Interviewer: The target is an acyl carrier protein from Pseudomonadota, with the sequence MEQVIDKALSDEAIVALLKRAYQFAKPEQADAAGRLTLDSTVESLGIDSLAALEMSGFVEEELDLHFQDDELVAIRSMRDLATLMRKHLDRRH

The starting binder, a nanobody numbered sequentially along its chain, is QVQLVESGGGLVQVGGSLRLSCVVSGSIRRLLLMGWYRQAPGKRREMVADIVGDTDTVYAGSVKGRFTISRDNAKKTSYLQMNNVKPEDTGVYYCRLLRRISYWGQGTQVTVSS

This is the structural model for those sequences.
């Protein structure tokens, strides 16, 4: 059975994807999107409930993932979302 | 039923150039995240380059400035332009498409000779 090679995605690739998800949810915030890092918090990025749903939906659609509600409510930072993404990538079921 | 086919590998002299191609076939619409990985004998498969969307690229430090990843969405193809190759670039190069799971090609051999 093949092992996971280091990480499914590099941190840089995840950040690039999250910047796109953020721009999808908040297209007027291009400067904030450009400065997004894994340490950026939901609060610091001004992510309300609608933007959170749009960001998570973007990721789910592009990567064919499905996040559970209890997983989404636990997210406080981009690092938490990256961890959640890695939890679901390259998994069976 | 997604298939990735790499091409363009072969023998290349130190300092030379080589261009690898990867064609994605099958009924898949979302190709946001593609990449190139490589494996030398006795070593683990390592990331060479990732491309997110059209323009967001990430490179391993050992290839930065020498290799360029790009894509042609109309042809569902990703490319790896390898310039100024070194002996340590020798290995099998694999194309990757990441959705929920990773899809891998069968690999194409690159051998750098002096």
């Amino acid at each position: 059975m093949e092992q996971v090679i280091d990480k499914a995605l590099s941190d840089e690739a995840i950040v690039a994807l999250l910047k796109r998800a953020y721009q999808f949810a908040k297209p007027e915030q291009a400067d904030a999107a450009g400065r997004l890092t894994l340490d950026s918090t939901v609060e610091s990025l001004g992510i309300d409930s609608l933007a959170a749903l749009e960001m998570s939906g973007f990721v789910e659609e592009e990567l064919d993932l499905h996040f559970q509600d209890d997983e989404l409510v636990a997210i406080r930072s981009m690092r938490d979302l990256a961890t959640l993404m890695r939890k679901h990538l390259d998994r069976r079921h | 039923q997604v298939q990735l086919v790499e091409s363009g590998g072969g023998l290349v002299q130190v300092g030379g150039s080589l261009r690898l191609s990867c064609v994605v076939s099958g009924s898949i619409r979302r190709l946001l995240l593609m990449g190139w990985y490589r494996q030398a004998p006795g070593k683990r498969r390592e990331m060479v380059a990732d491309i997110v969307g059209d323009t967001d690229t990430v490179y391993a430090g050992s290839v930065k400035g020498r290799f360029t990843i790009s894509r042609d969405n109309a042809k569902k193809t990703s490319y790896l332009q390898m310039n100024n190759v070194k002996p340590e670039d020798t290995g099998v190069y694999y194309c990757r498409l990441l959705r929920r799971i990773s899809y891998w090609g069968q690999g194409t051999q690159v051998t750098v000779s002096s």

Designer: The structures and all effects on binding come from a prediction model, so they are presumably sensible estimates, but none is a measurement.

Interviewer: What happens with Arg30→Lys in the binder's CDR1 and Arg96→Val in its CDR3?

Designer: Computed binding goes down sharply. Arg30 forms salt bridges with the target's Glu61 and Glu62, while Arg96 pairs with its Asp90 and hydrogen-bonds to its Ala8 backbone. Lysine keeps the charge, whereas valine offers neither charge nor a side-chain hydrogen bond. The variant has no reliable placement, so the starting design remains the running best.

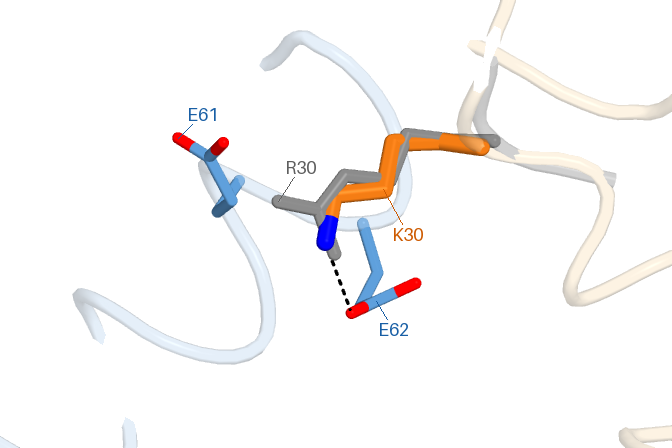
Arg30→Lys near the target's Glu61 and Glu62, with the old side chain gray, the new one orange and target residues blue. Throughout, dashed lines are the polar contacts of just the one model drawn; some don't hold up in repeat predictions, and the text doesn't count them.

Interviewer: And Asp54→Asn in CDR2 with Arg99→Leu in CDR3?

Designer: Predicted binding is much weaker, and the pair is dropped. Asp54 only grazes the target's Arg20, but Arg99 hydrogen-bonds to the target's Glu62 backbone and lies against Glu62 and Asp64. Leucine may suit that acidic patch poorly, though the new arrangement is too uncertain to tell.

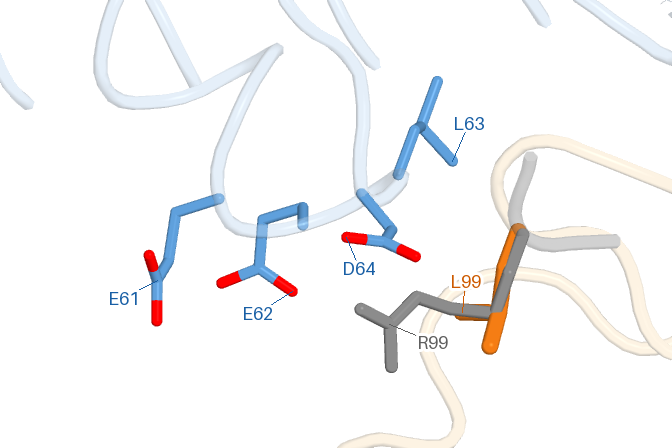
Arg99→Leu, overlaid on the earlier pose, near target residues Glu61 to Asp64.

Interviewer: What about Arg30→Pro and Leu33→Met, both in CDR1?

Designer: Computed binding goes down, so neither stays. Methionine extends the contact at 33 from the target's Leu9 to Ala13 and Leu17, but proline gives up the salt bridges to its Glu61 and Glu62 and makes no lasting contact. That loss plausibly outweighs the added packing.

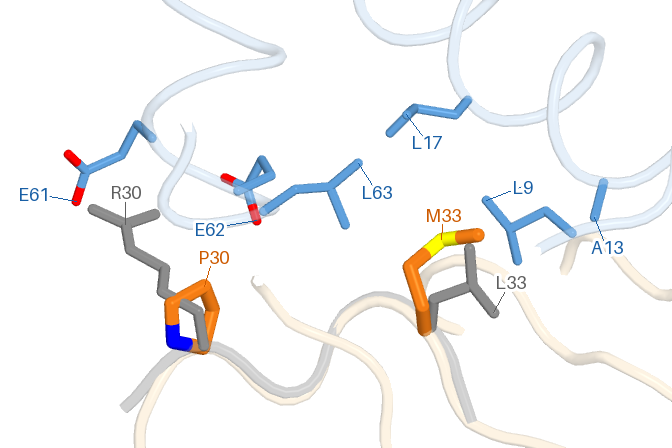
Leu33→Met and Arg30→Pro near the target's Leu9, Ala13, Leu17, Glu61 and Glu62.

Interviewer: How does Arg30→Lys fare with Arg100→Gly in CDR3?

Designer: Predicted binding is stronger, and this becomes the running best. Lys30 rests on the target's Glu61 and Glu62, keeping the salt bridge to Glu62. Gly100 retains the backbone hydrogen bond with the target's Leu63 but loses arginine's contacts with Asp64, Leu65, Asp90 and Arg91. These losses don't explain the gain. Still, lysine is evidently tolerated at 30, which points to Arg96→Val as the earlier problem.

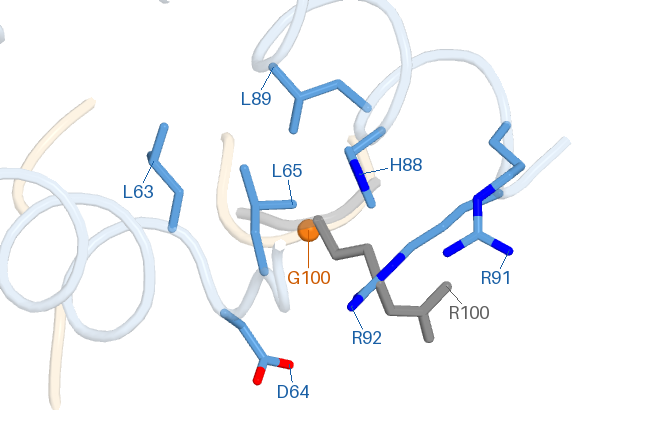
Arg100→Gly near the target's Leu63, Asp64, Leu65 and Arg91.

Interviewer: What does Val58→Phe in CDR2 do, together with Gly100→Arg?

Designer: Computed binding falls a long way, and the running best stands. Val58 sits on the target's helical Glu12 and Ala13, and phenylalanine also reaches Ala16. Arg100 recovers contacts with the target's Asp64, Leu65 and Asp90. The added contacts don't account for the decline, though the ring may be awkwardly large against the helix.

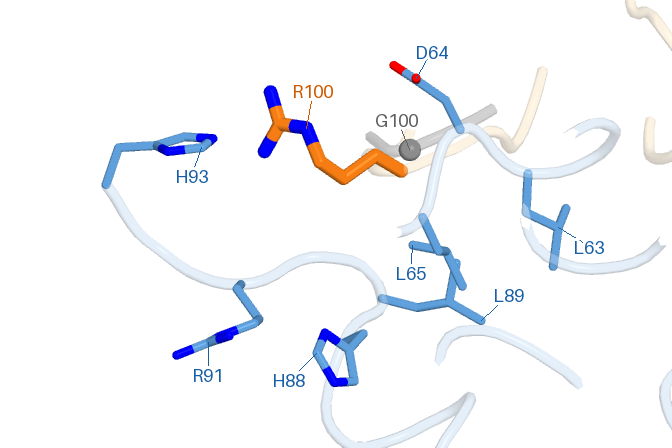
Gly100→Arg near the target's Leu63, Asp64 and Leu65.

Interviewer: How about Asp56→Tyr in CDR2 and Arg96→Lys?

Designer: This design is set aside with far weaker predicted binding. Asp56 lies on the target's Ala16, near Arg20, where an acid seems more suitable than a bulky ring. Lysine keeps the charge at 96 but may not reproduce arginine's hydrogen bond to the target's Ala8 backbone. With no dependable pose, either could be responsible.

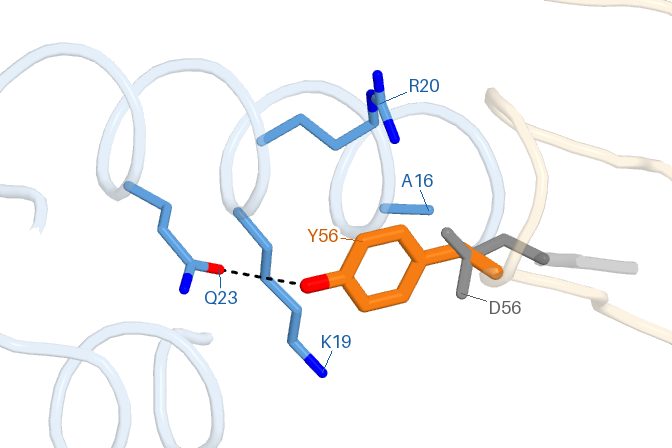
Asp56→Tyr near the target's Ala16, Lys19, Arg20 and Gln23.

Interviewer: What follows from Leu32→His in CDR1 and Asp54→Ser?

Designer: Computed binding goes down, and both are discarded. Leu32 nestles against the target's Leu17, Arg20 and Glu62, whereas histidine only brushes Glu61 and Glu62. The binder's Lys30 also loses its packing on those glutamates. Serine at 54 stays as marginal as aspartate, so the lost hydrophobic contact at 32 is the likelier cause.

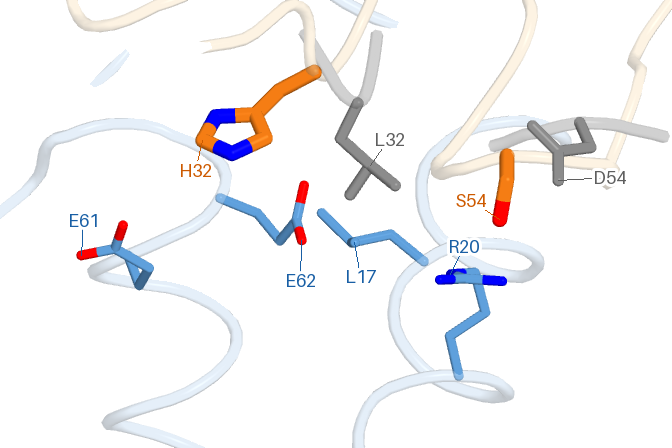
Leu32→His and Asp54→Ser near the target's Leu17, Arg20, Glu61 and Glu62.

Interviewer: And Asp50→Gly in CDR2 with Arg99→Gln?

Designer: Predicted binding is much weaker, leaving the running best unchanged. Asp50 skims the target's Leu9, Ser10 and Ala13. Arg99 here hydrogen-bonds to the backbone of the target's Glu61 and Glu62 and forms a salt bridge with Glu61. The variant's position is unresolved, but glutamine, like leucine, lacks the charge this patch probably favors.

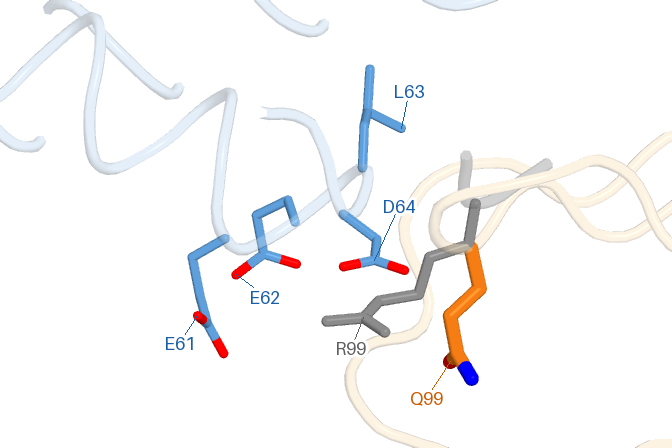
Arg99→Gln, overlaid on the earlier pose, near target residues Glu61 to Asp64.

Interviewer: What comes of Gly100→Arg with Ile101→Thr, also in CDR3?

Designer: Computed binding holds about level, so the pair isn't adopted. Arg100 adds a salt bridge with the target's Asp64 and packing on Leu65, without apparent benefit. Position 101 remains peripheral, trading a faint touch on the target's Arg92 for one on Asp90.

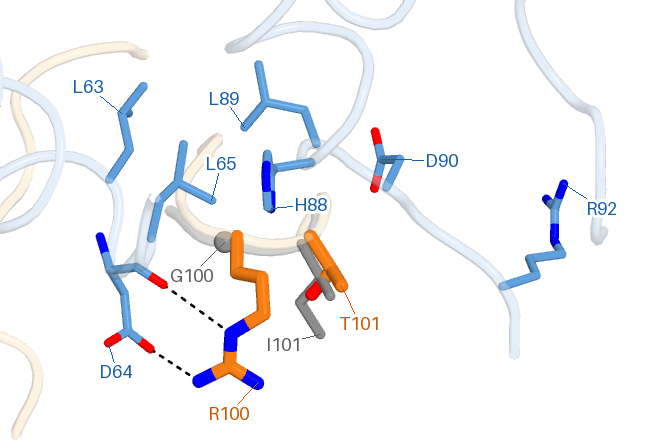
Gly100→Arg and Ile101→Thr near the target's Leu63, Asp64, Asp90 and Arg92.

Interviewer: Suppose Gly100→Arg comes with Leu32→Phe?

Designer: Predicted binding is essentially unchanged, and so is the running best. Phenylalanine keeps leucine's contacts and adds the target's Phe58, so a ring seems to fit. Arg100 again lies on the target's Asp64 and Leu65, while the binder's Arg99 loses its packing on Leu63.

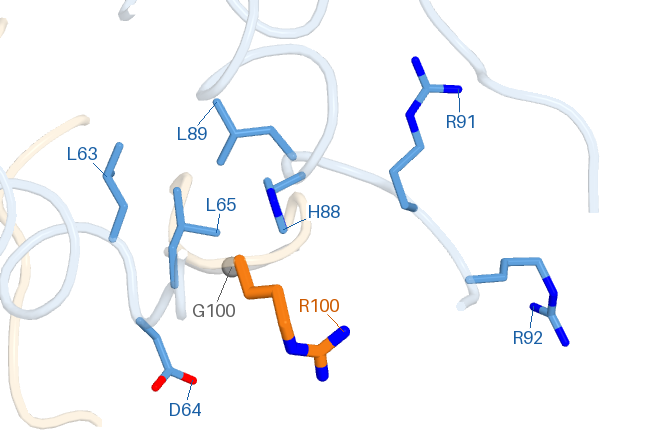
Gly100→Arg beside the target's Leu63, Asp64 and Leu65.

Interviewer: And with Leu32→Ile as its partner?

Designer: Again computed binding hardly moves, and nothing is carried forward. Isoleucine touches the target's Leu17, Phe58 and Glu62 but leaves Arg20. Arg100 pairs with the target's Asp64 as the binder's Arg99 loses contact with it. Since Arg100 is repeatedly tolerated, Val58→Phe looks the likelier source of the earlier large drop.

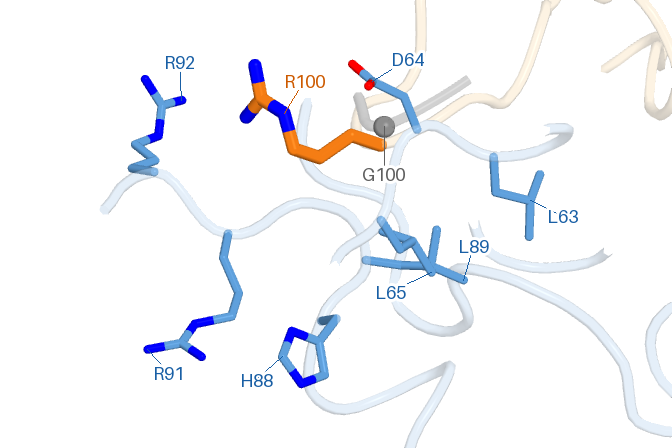
Gly100→Arg with target residues Leu63 to Leu65 and Arg92.

Interviewer: What about Asp56→Arg and Val58→Met?

Designer: Computed binding goes down steeply, and the design is rejected. The old residues rest on the target's Glu12, Ala13 and Ala16. Arginine would bring positive charge near the target's Lys19 and Arg20, and methionine might crowd the helix. Both are inferences, since the complex has no trustworthy geometry.

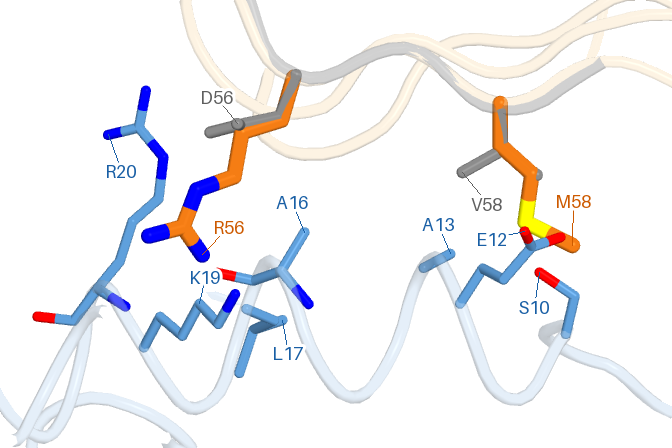
Asp56→Arg and Val58→Met, overlaid on the earlier pose, near the target's Glu12, Ala13, Ala16 and Arg20.

Interviewer: How do Leu32→Tyr and Ile101→Thr do together?

Designer: They give stronger predicted binding and become the running best. Tyrosine exchanges leucine's contact with the target's Arg20 for Phe58, keeping Leu17 and Glu62. Nearby, the binder's Thr55 now hydrogen-bonds to Arg20, and its Leu33 reaches the target's Leu63. Thr101 only grazes the target's Arg92, as isoleucine did. Tyrosine may suit this mixed hydrophobic and polar site, though its effect isn't isolated.

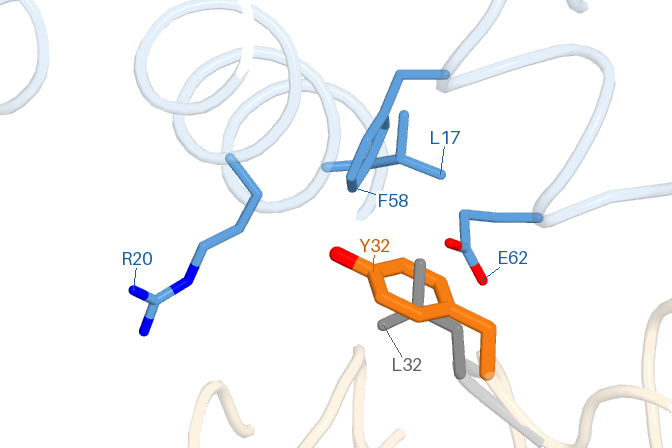
Leu32→Tyr among the target's Leu17, Arg20, Phe58 and Glu62.

Interviewer: What happens with Tyr32→Glu and Asp50→Asn?

Designer: Predicted binding is far weaker, so neither is kept. Glutamate would replace a ring on the target's Leu17 and Phe58 with a negative charge beside its Glu62, probably a poor match. Asp50 only skirts the target's Leu9 and Ala13. No clear pose emerges to separate the effects.

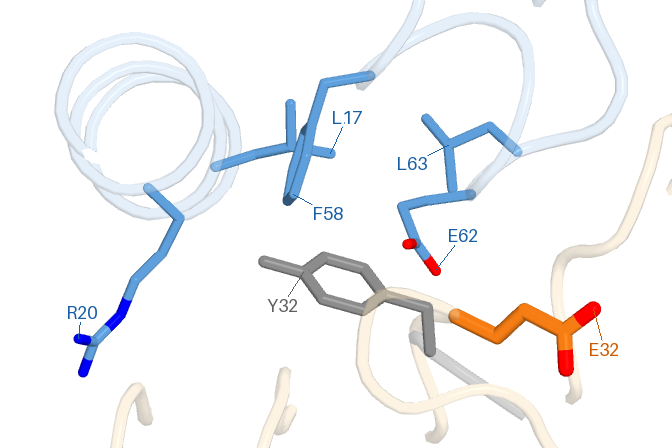
Tyr32→Glu, overlaid on the earlier pose, near the target's Leu17, Phe58 and Glu62.

Interviewer: And Tyr32→Phe with Arg99→Ser?

Designer: Computed binding drops heavily, and the running best holds. The variant can't be placed with confidence, but phenylalanine was tolerated at 32 before. Suspicion therefore falls on serine, which is uncharged and probably too short to replace Arg99's hydrogen bonds to the target's Glu61 and Glu62 backbone.

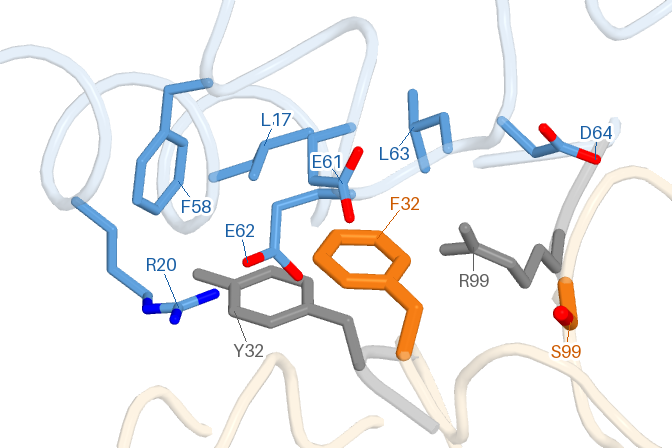
Tyr32→Phe and Arg99→Ser near the target's Leu17, Phe58, Glu61, Glu62 and Asp64.

Interviewer: What do Lys30→Asn and Val58→Tyr do?

Designer: They make predicted binding much weaker and are dropped. Asparagine cannot keep lysine's salt bridge with the target's Glu62, and tyrosine puts another large side chain where valine meets its Glu12 and Ala13. Both concerns echo earlier designs, although the new contacts are uncertain.

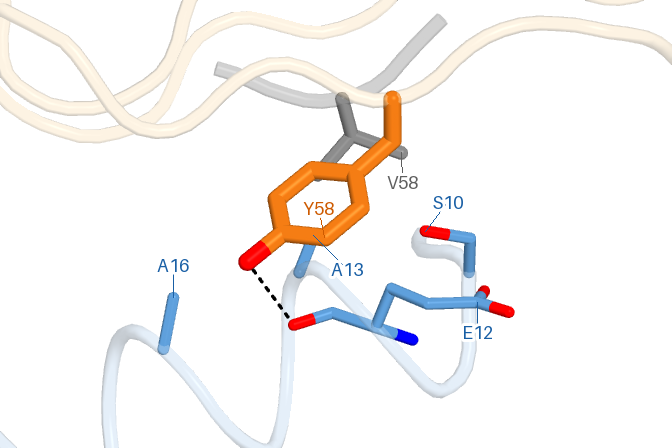
Val58→Tyr near the target's Ser10, Glu12, Ala13 and Ala16.

Interviewer: How about Thr101→Arg and Ser102→Asp in CDR3?

Designer: Computed binding goes down by a wide margin, so both revert. Arg101 just brushes the target's Arg92, as threonine does, and Asp102 grazes its His93, where serine has no stable contact. Those touches explain little. However, the binder's Lys30, Tyr32 and Leu33 lose packing on the target's Glu61, Phe58 and Leu63 respectively, suggesting an indirect disturbance of CDR1.

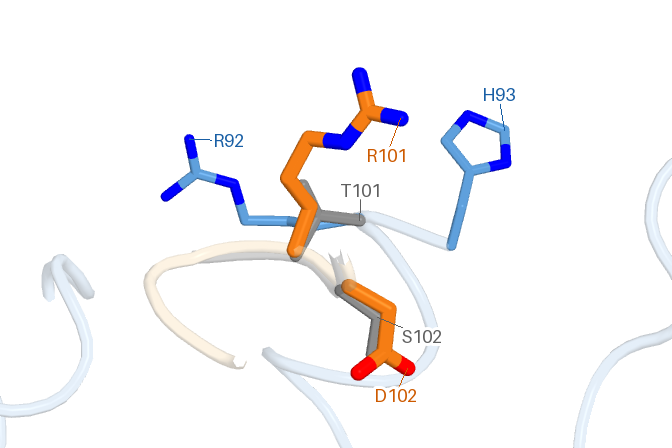
Ser102→Asp and Thr101→Arg near the target's Arg92 and His93.

Interviewer: What about Met34→Leu in CDR1 and Thr55→Glu in CDR2?

Designer: Computed binding goes up, making this the running best. Glu55 turns threonine's hydrogen bond with the target's Arg20 into a salt bridge, a plausible reason for the gain. Neither residue at 34 contacts the target consistently, though leucine could contribute from within the nanobody.

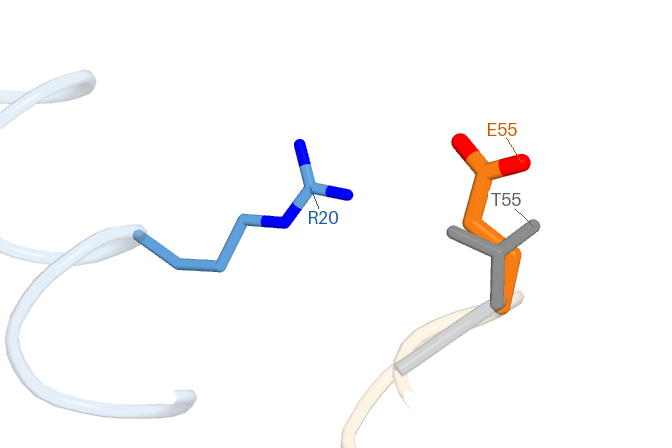
Thr55→Glu beside the target's Arg20.

Interviewer: Which design is best overall?

Designer: That one, with much stronger predicted binding than the start and a confidently modelled interface. It carries Arg30→Lys, Leu32→Tyr, Met34→Leu, Thr55→Glu, Arg100→Gly and Ile101→Thr.

Its sequence is QVQLVESGGGLVQVGGSLRLSCVVSGSIRKLYLLGWYRQAPGKRREMVADIVGDEDTVYAGSVKGRFTISRDNAKKTSYLQMNNVKPEDTGVYYCRLLRGTSYWGQGTQVTVSS

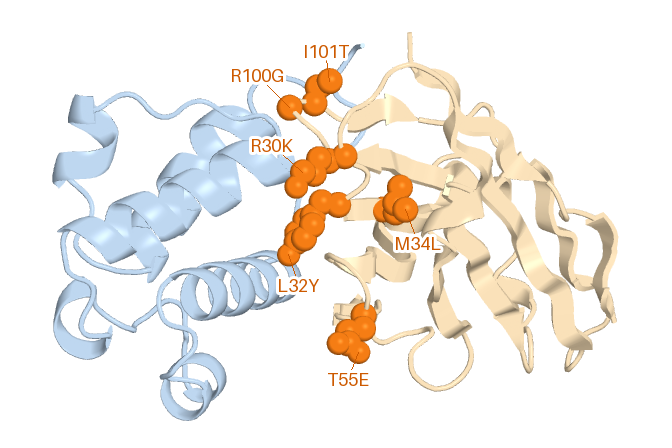
The final complex, with the target pale blue, the binder pale orange and side chains that differ from the start as orange spheres.

Interviewer: What does this target want from a binder?

Designer: The predictions favor complementary charges around a hydrophobic center. The binder's Arg29, Lys30 and Arg99 meet the target's acidic Glu61, Glu62 and Asp64, while binder Glu55 and Asp56 pair with target Arg20. Between them, position 32 suits a hydrophobic or aromatic side chain on the target's Leu17 and Phe58, with tyrosine in the best design.

The binder's Leu33 and Leu98 cover the target's Leu9, and compact valines at 52 and 58 lie on its Ala13. Framework residues Tyr37, Arg45 and Trp104 pack on the target's Ile5, and Arg44 pairs with its Asp6. The binder's Arg96 hydrogen-bonds to the target's Ala8 backbone, while position 100 bonds to target Leu63 through its own backbone, so glycine suffices.

Since substitutions came in pairs, the warnings are inferences. The predictions disfavor losing the positive charge at binder position 30, replacing Arg96, Arg99 or Asp56, enlarging Val58, putting histidine or glutamate at 32, and charging 101 and 102 together. Extra contacts alone don't reliably strengthen computed binding.